Student: The target is a carrier domain-containing protein from Bacteroidota.

Target sequence: MNITDFIKKIEEEFEDIQPNSLSLNDILEDKFTWDSINALIFLAHVNVEYDVEITADELIKSVTVNDLFVLVESKYQKTE

Starting nanobody, numbered sequentially along the chain: QLQLVESGGGLVQAGGSMRLSCAASGTDYVIMMGWHRQAPGKQRELVAKIAGRATRYDDSVKGRFTISRDNTKNTVYLQMNSLKVEDTAVYYCAALAVLGGYRSYWGQGTQVTVSS

Tutor: The structures are computed rather than measured, so every effect on binding is a prediction.

Student: How does G52P, in the binder's CDR2, fare?

Tutor: It is inferior by the score to its parent, the starting design. G52 only grazes target E13, and with proline no reliable binding pose emerges. Proline restricts the backbone and removes its amide hydrogen, either of which might disturb this loop.

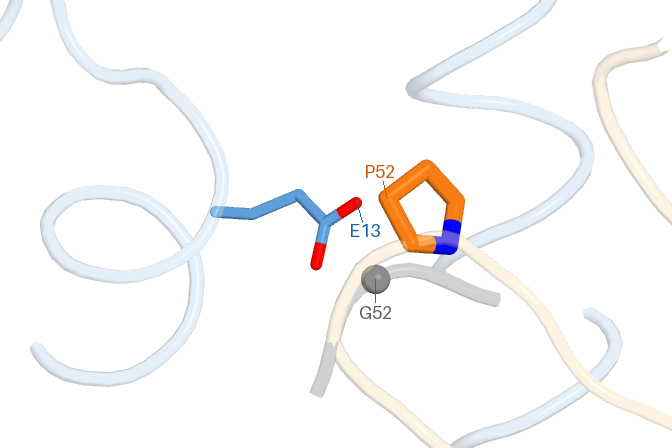
G52P beside target E13, with the old side chain gray, the new one orange and target residues blue. In every panel, a dashed line is a polar contact in that particular model; a bond that most other predictions lack is treated as absent in the text.

Student: What about A51V, next door?

Tutor: This candidate is also inferior. Binder A51 rests against A44 and V48 on a target helix, whereas the valine version cannot be placed with confidence. A branched side chain may be too bulky there.

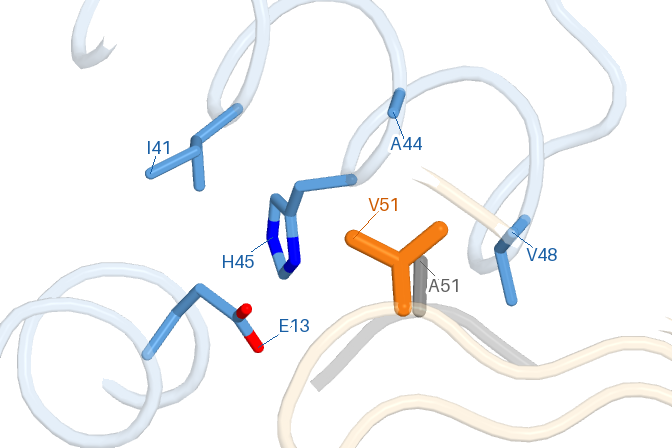
A51V with target E13, I41, A44, H45 and V48.

Student: And R56K, further along CDR2?

Tutor: By the score, it is inferior. Binder R56 hydrogen-bonds to the backbone of target V48 and E49 and lies against D51. Lysine keeps the charge but leaves the pose uncertain, suggesting that arginine's reach and hydrogen-bonding geometry matter.

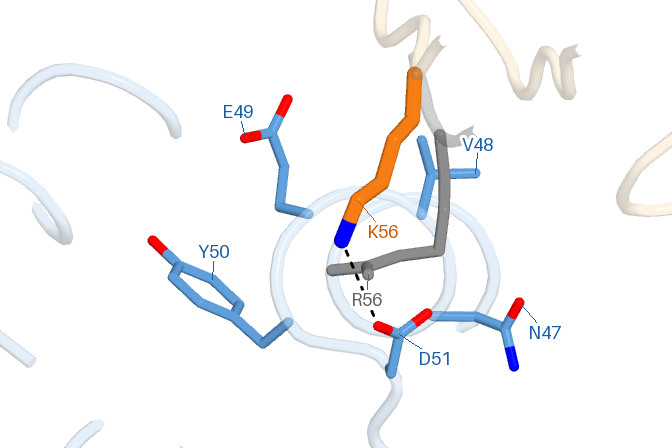
R56K with the target stretch from N47 to D51.

Student: What does M32G+R56K do?

Tutor: The pair is inferior to the parent. M32, in CDR1, touches target V48, and glycine removes that side chain while lysine replaces the hydrogen-bonding arginine. No dependable pose results. Since R56K loses alone, the effect of M32G is unclear.

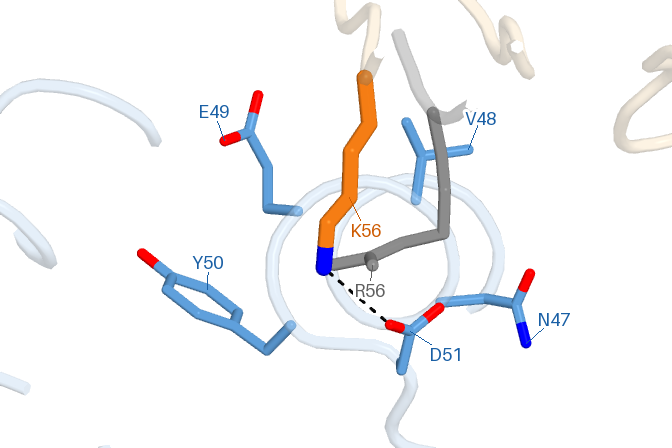
R56K, from M32G+R56K, with target N47 through D51.

Student: How about T55V in CDR2?

Tutor: It is about level by the score, so the parent stays. Threonine skims target V48, and the similarly sized valine skims V48 and E49. Such marginal contact may explain the indifference.

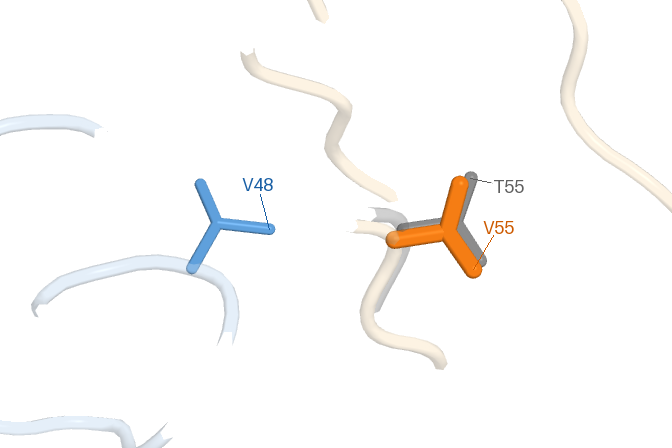
T55V near target V48.

Student: What happens with K49L, also in CDR2?

Tutor: The score marks it inferior. Binder K49 hydrogen-bonds to target N47 and leans on V48. Leucine's side chain cannot supply that bond, which may be why the candidate has no convincing pose.

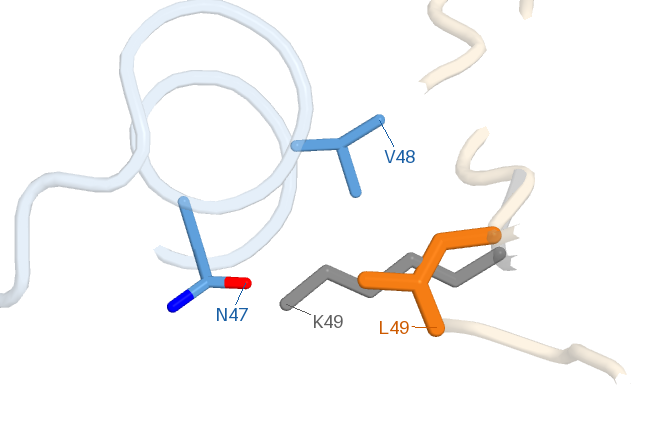
K49L with target N47 and V48.

Student: And A51Q?

Tutor: It too is inferior by the score. Alanine's fit against target A44 and V48 gives way to an uncertain placement. With both nonpolar valine and polar glutamine losing, limited space is the likely cause.

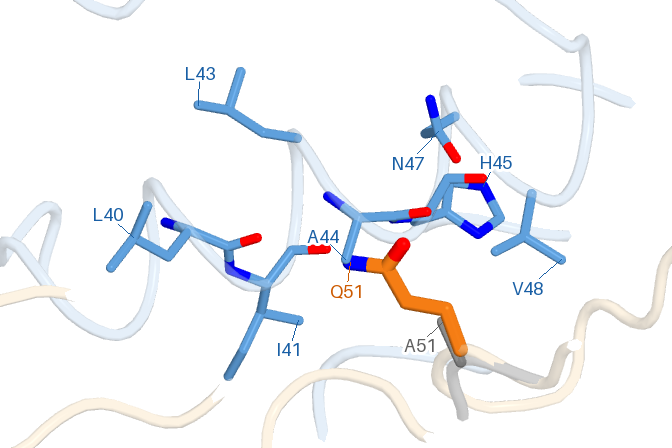
A51Q laid onto the parent's pose, with target residues including L40, A44, N47 and V48.

Student: What comes of Y29V+A54L?

Tutor: An inferior candidate. In the parent, Y29 of CDR1 meets target I37 and I41, while A54 of CDR2 meets V48 and E49. Shrinking one and enlarging the other leaves no trustworthy pose, and lost contact cannot be told apart from crowding.

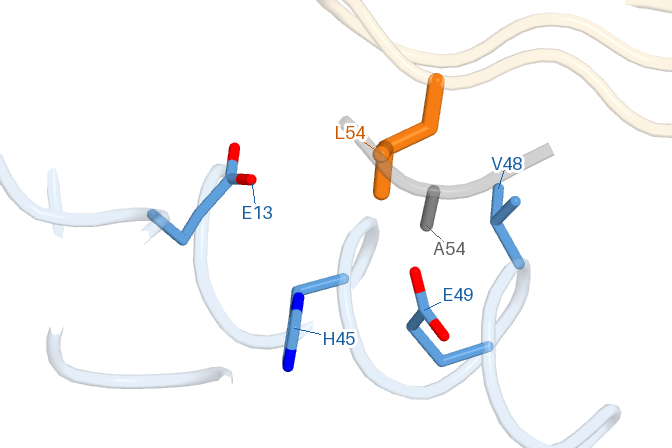
A54L, from Y29V+A54L, with target E13, H45, V48 and E49.

Student: How does G52L compare?

Tutor: It is superior by the score and becomes the parent. Where glycine hardly reached target E13, L52 hydrogen-bonds to it through its backbone and lays its side chain on target I41. Binder A54 also gains a backbone bond to E13, though R56 loses its bond to the V48 backbone. Leucine plausibly adds a hydrophobic anchor while keeping the amide hydrogen that proline lacks.

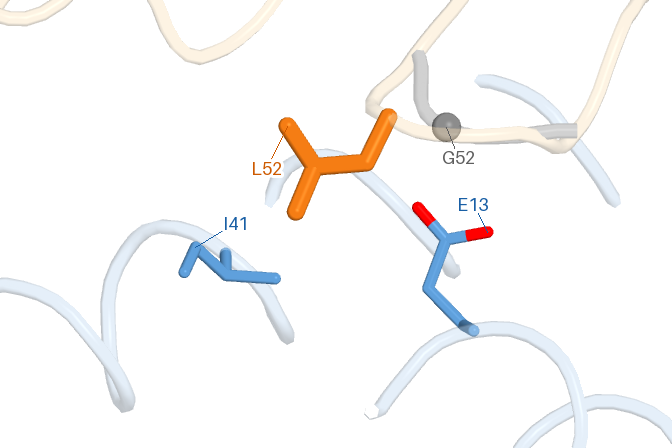
G52L with target E13 and I41.

Student: On that parent, what about I31V+A54F?

Tutor: It is far inferior by the score, and its pose is unresolved. I31, in CDR1, had covered target L40 and A44, while A54 bonded to E13 and touched V48. Valine may cover too little, or phenylalanine may crowd CDR2, but neither substitution is isolated.

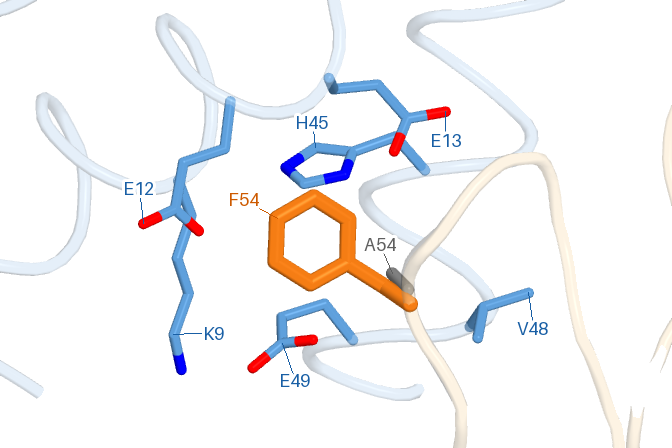
A54F, from I31V+A54F, with target residues including E13, H45, V48 and E49.

Student: And R56E+Y102K?

Tutor: This one is inferior by a wide margin. The parent's R56 touches target V48 and D51 and bonds to the E49 backbone, and Y102 in CDR3 sits on target L40. The candidate finds no reliable placement. Glutamate may be repelled by the acidic D51, and lysine may suit L40 poorly.

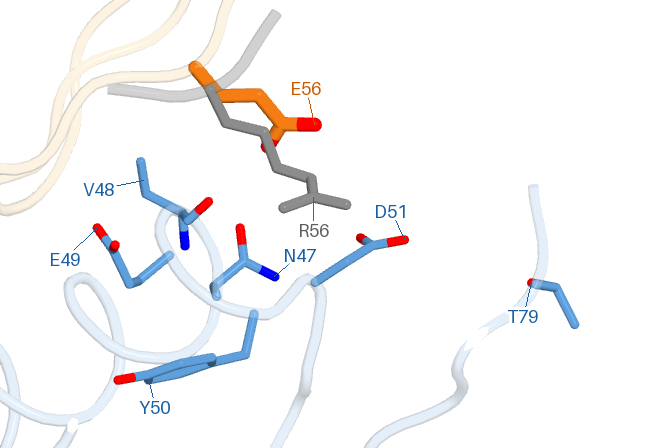
R56E, from R56E+Y102K, with target N47 through D51 and T79.

Student: What does M32L+V98L give?

Tutor: A candidate superior by the score, so both substitutions carry forward. Binder residue 32 shifts from target V48 to A44 and N47, and residue 98, in CDR3, from L40 to S36. Binder I31 gains target I41, L96 gains L40, and K49 bonds to the N47 backbone, while R53 loses its bond to the E12 backbone. The leucines may seat the binder better along the helix, but neither earns separate credit.

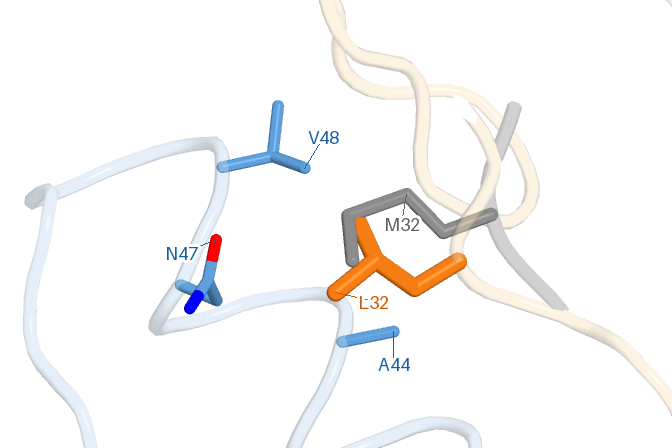
M32L, from M32L+V98L, with target A44, N47 and V48.

Student: What about L32V+L98Q at those same positions?

Tutor: That is inferior to the new parent. V32 retains target A44 and N47 and adds V48, and Q98 trades S36 for L40 and L43. Elsewhere, binder Y102 gains target E53 and I54, Y29 moves from I37 to L40, I31 loses I41, and A54 loses V48. A polar glutamine among leucines may be costly, though these mixed changes give no clear explanation.

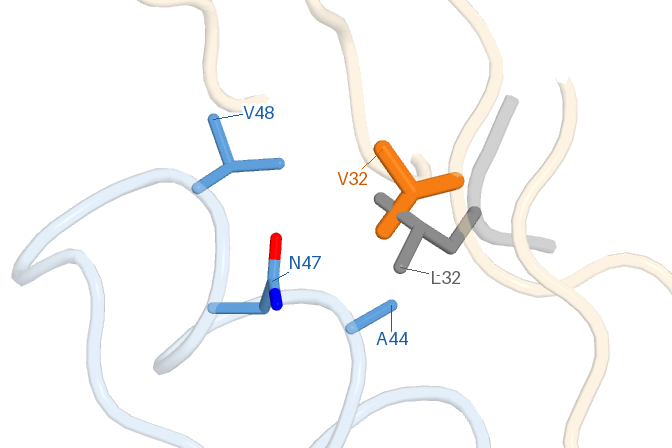
L32V, from L32V+L98Q, with target A44, N47 and V48.

Student: How does I31L do?

Tutor: By the score it is superior, and it becomes the parent. Leucine touches the same target residues as isoleucine: L40, I41 and A44. However, binder R56 gains a salt bridge to target D51 and L98 reaches L43 and A44, while L32 lets go of A44, A54 of V48, and L96 of L40. Moving the side chain's branch point seems to let the surrounding interface settle differently.

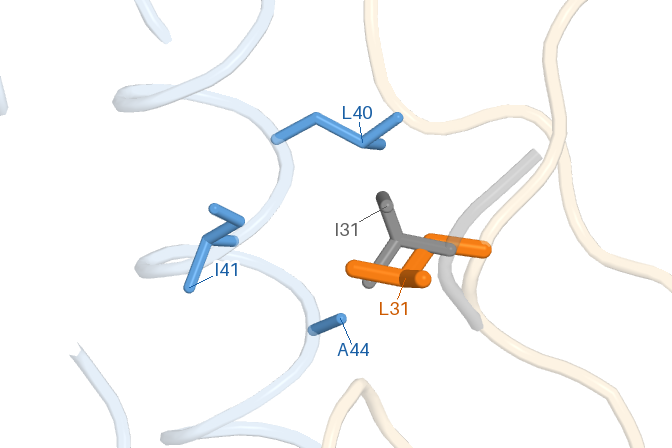
I31L with target L40, I41 and A44.

Student: And M33W+G100R, in CDR1 and CDR3?

Tutor: Far inferior by the score. Neither position holds a steady target contact before or after. Yet binder L31 loses target I41 and A44, and the salt bridge from R56 to D51 disappears, even as L32 and A54 regain contact with the helix. The effect looks indirect, perhaps from bulky tryptophan displacing CDR1.

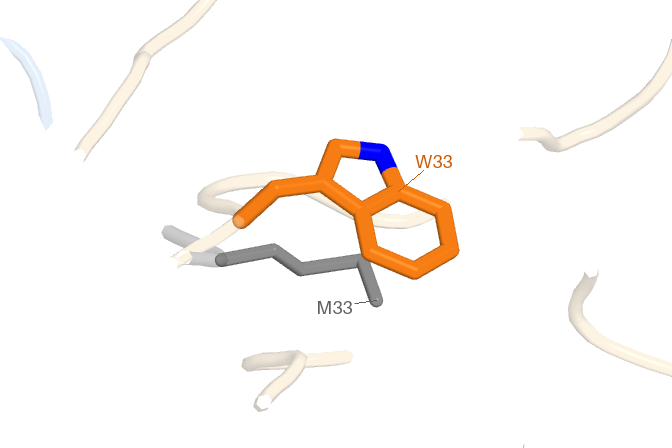
M33W, from M33W+G100R, with no target residue near enough to draw.

Student: What about L96M+G100R, both in CDR3?

Tutor: This pair is superior by the score and is kept. L96 only brushed target N47, and neither M96 nor R100 engages the target consistently. Binder L99 gains target A39 and Y102 gains I54, hinting at a reshaped loop. G100R is thus tolerated here, which points toward M33W in the previous loss, though it does not show which substitution helps.

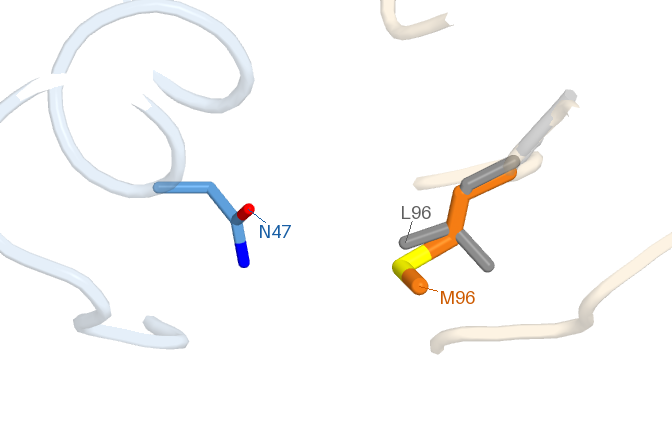
L96M, from L96M+G100R, near target N47.

Student: Which design is best overall?

Tutor: That last candidate, which is far superior to the start by the score and has a confidently predicted interface. It carries I31L+M32L+G52L+L96M+V98L+G100R.

Final sequence: QLQLVESGGGLVQAGGSMRLSCAASGTDYVLLMGWHRQAPGKQRELVAKIALRATRYDDSVKGRFTISRDNTKNTVYLQMNSLKVEDTAVYYCAAMALLRGYRSYWGQGTQVTVSS

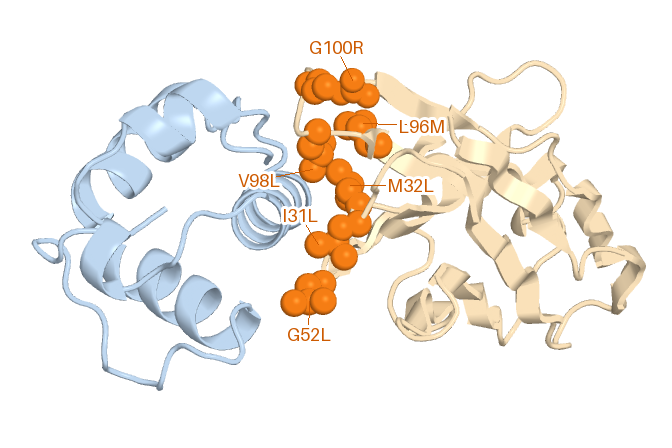
The final complex, with the target pale blue, the binder pale orange and side chains that differ from the start as orange spheres.

Student: So what does this target want from a binder?

Tutor: The predictions favor aliphatic side chains along the target's helical face from S36 to V48. Binder leucines 31, 52, 98 and 99 together cover L40, I41 and their neighbors, L32 meets N47, and a small alanine at 51 fits against A44 and V48.

Around that patch, they favor polar and positively charged partners. Binder K49 bonds to target N47, K49 and R56 form salt bridges with D51, and R53 pairs with E15. The binder backbone from 52 to 54 holds target E13, and Y102 bonds to the I54 backbone.

They disfavor proline at binder position 52, larger residues at 51, leucine at 49 and even the conservative lysine at 56. Bulk at 33 or 54 and glutamine at 98 also look risky, although that evidence comes only from paired substitutions.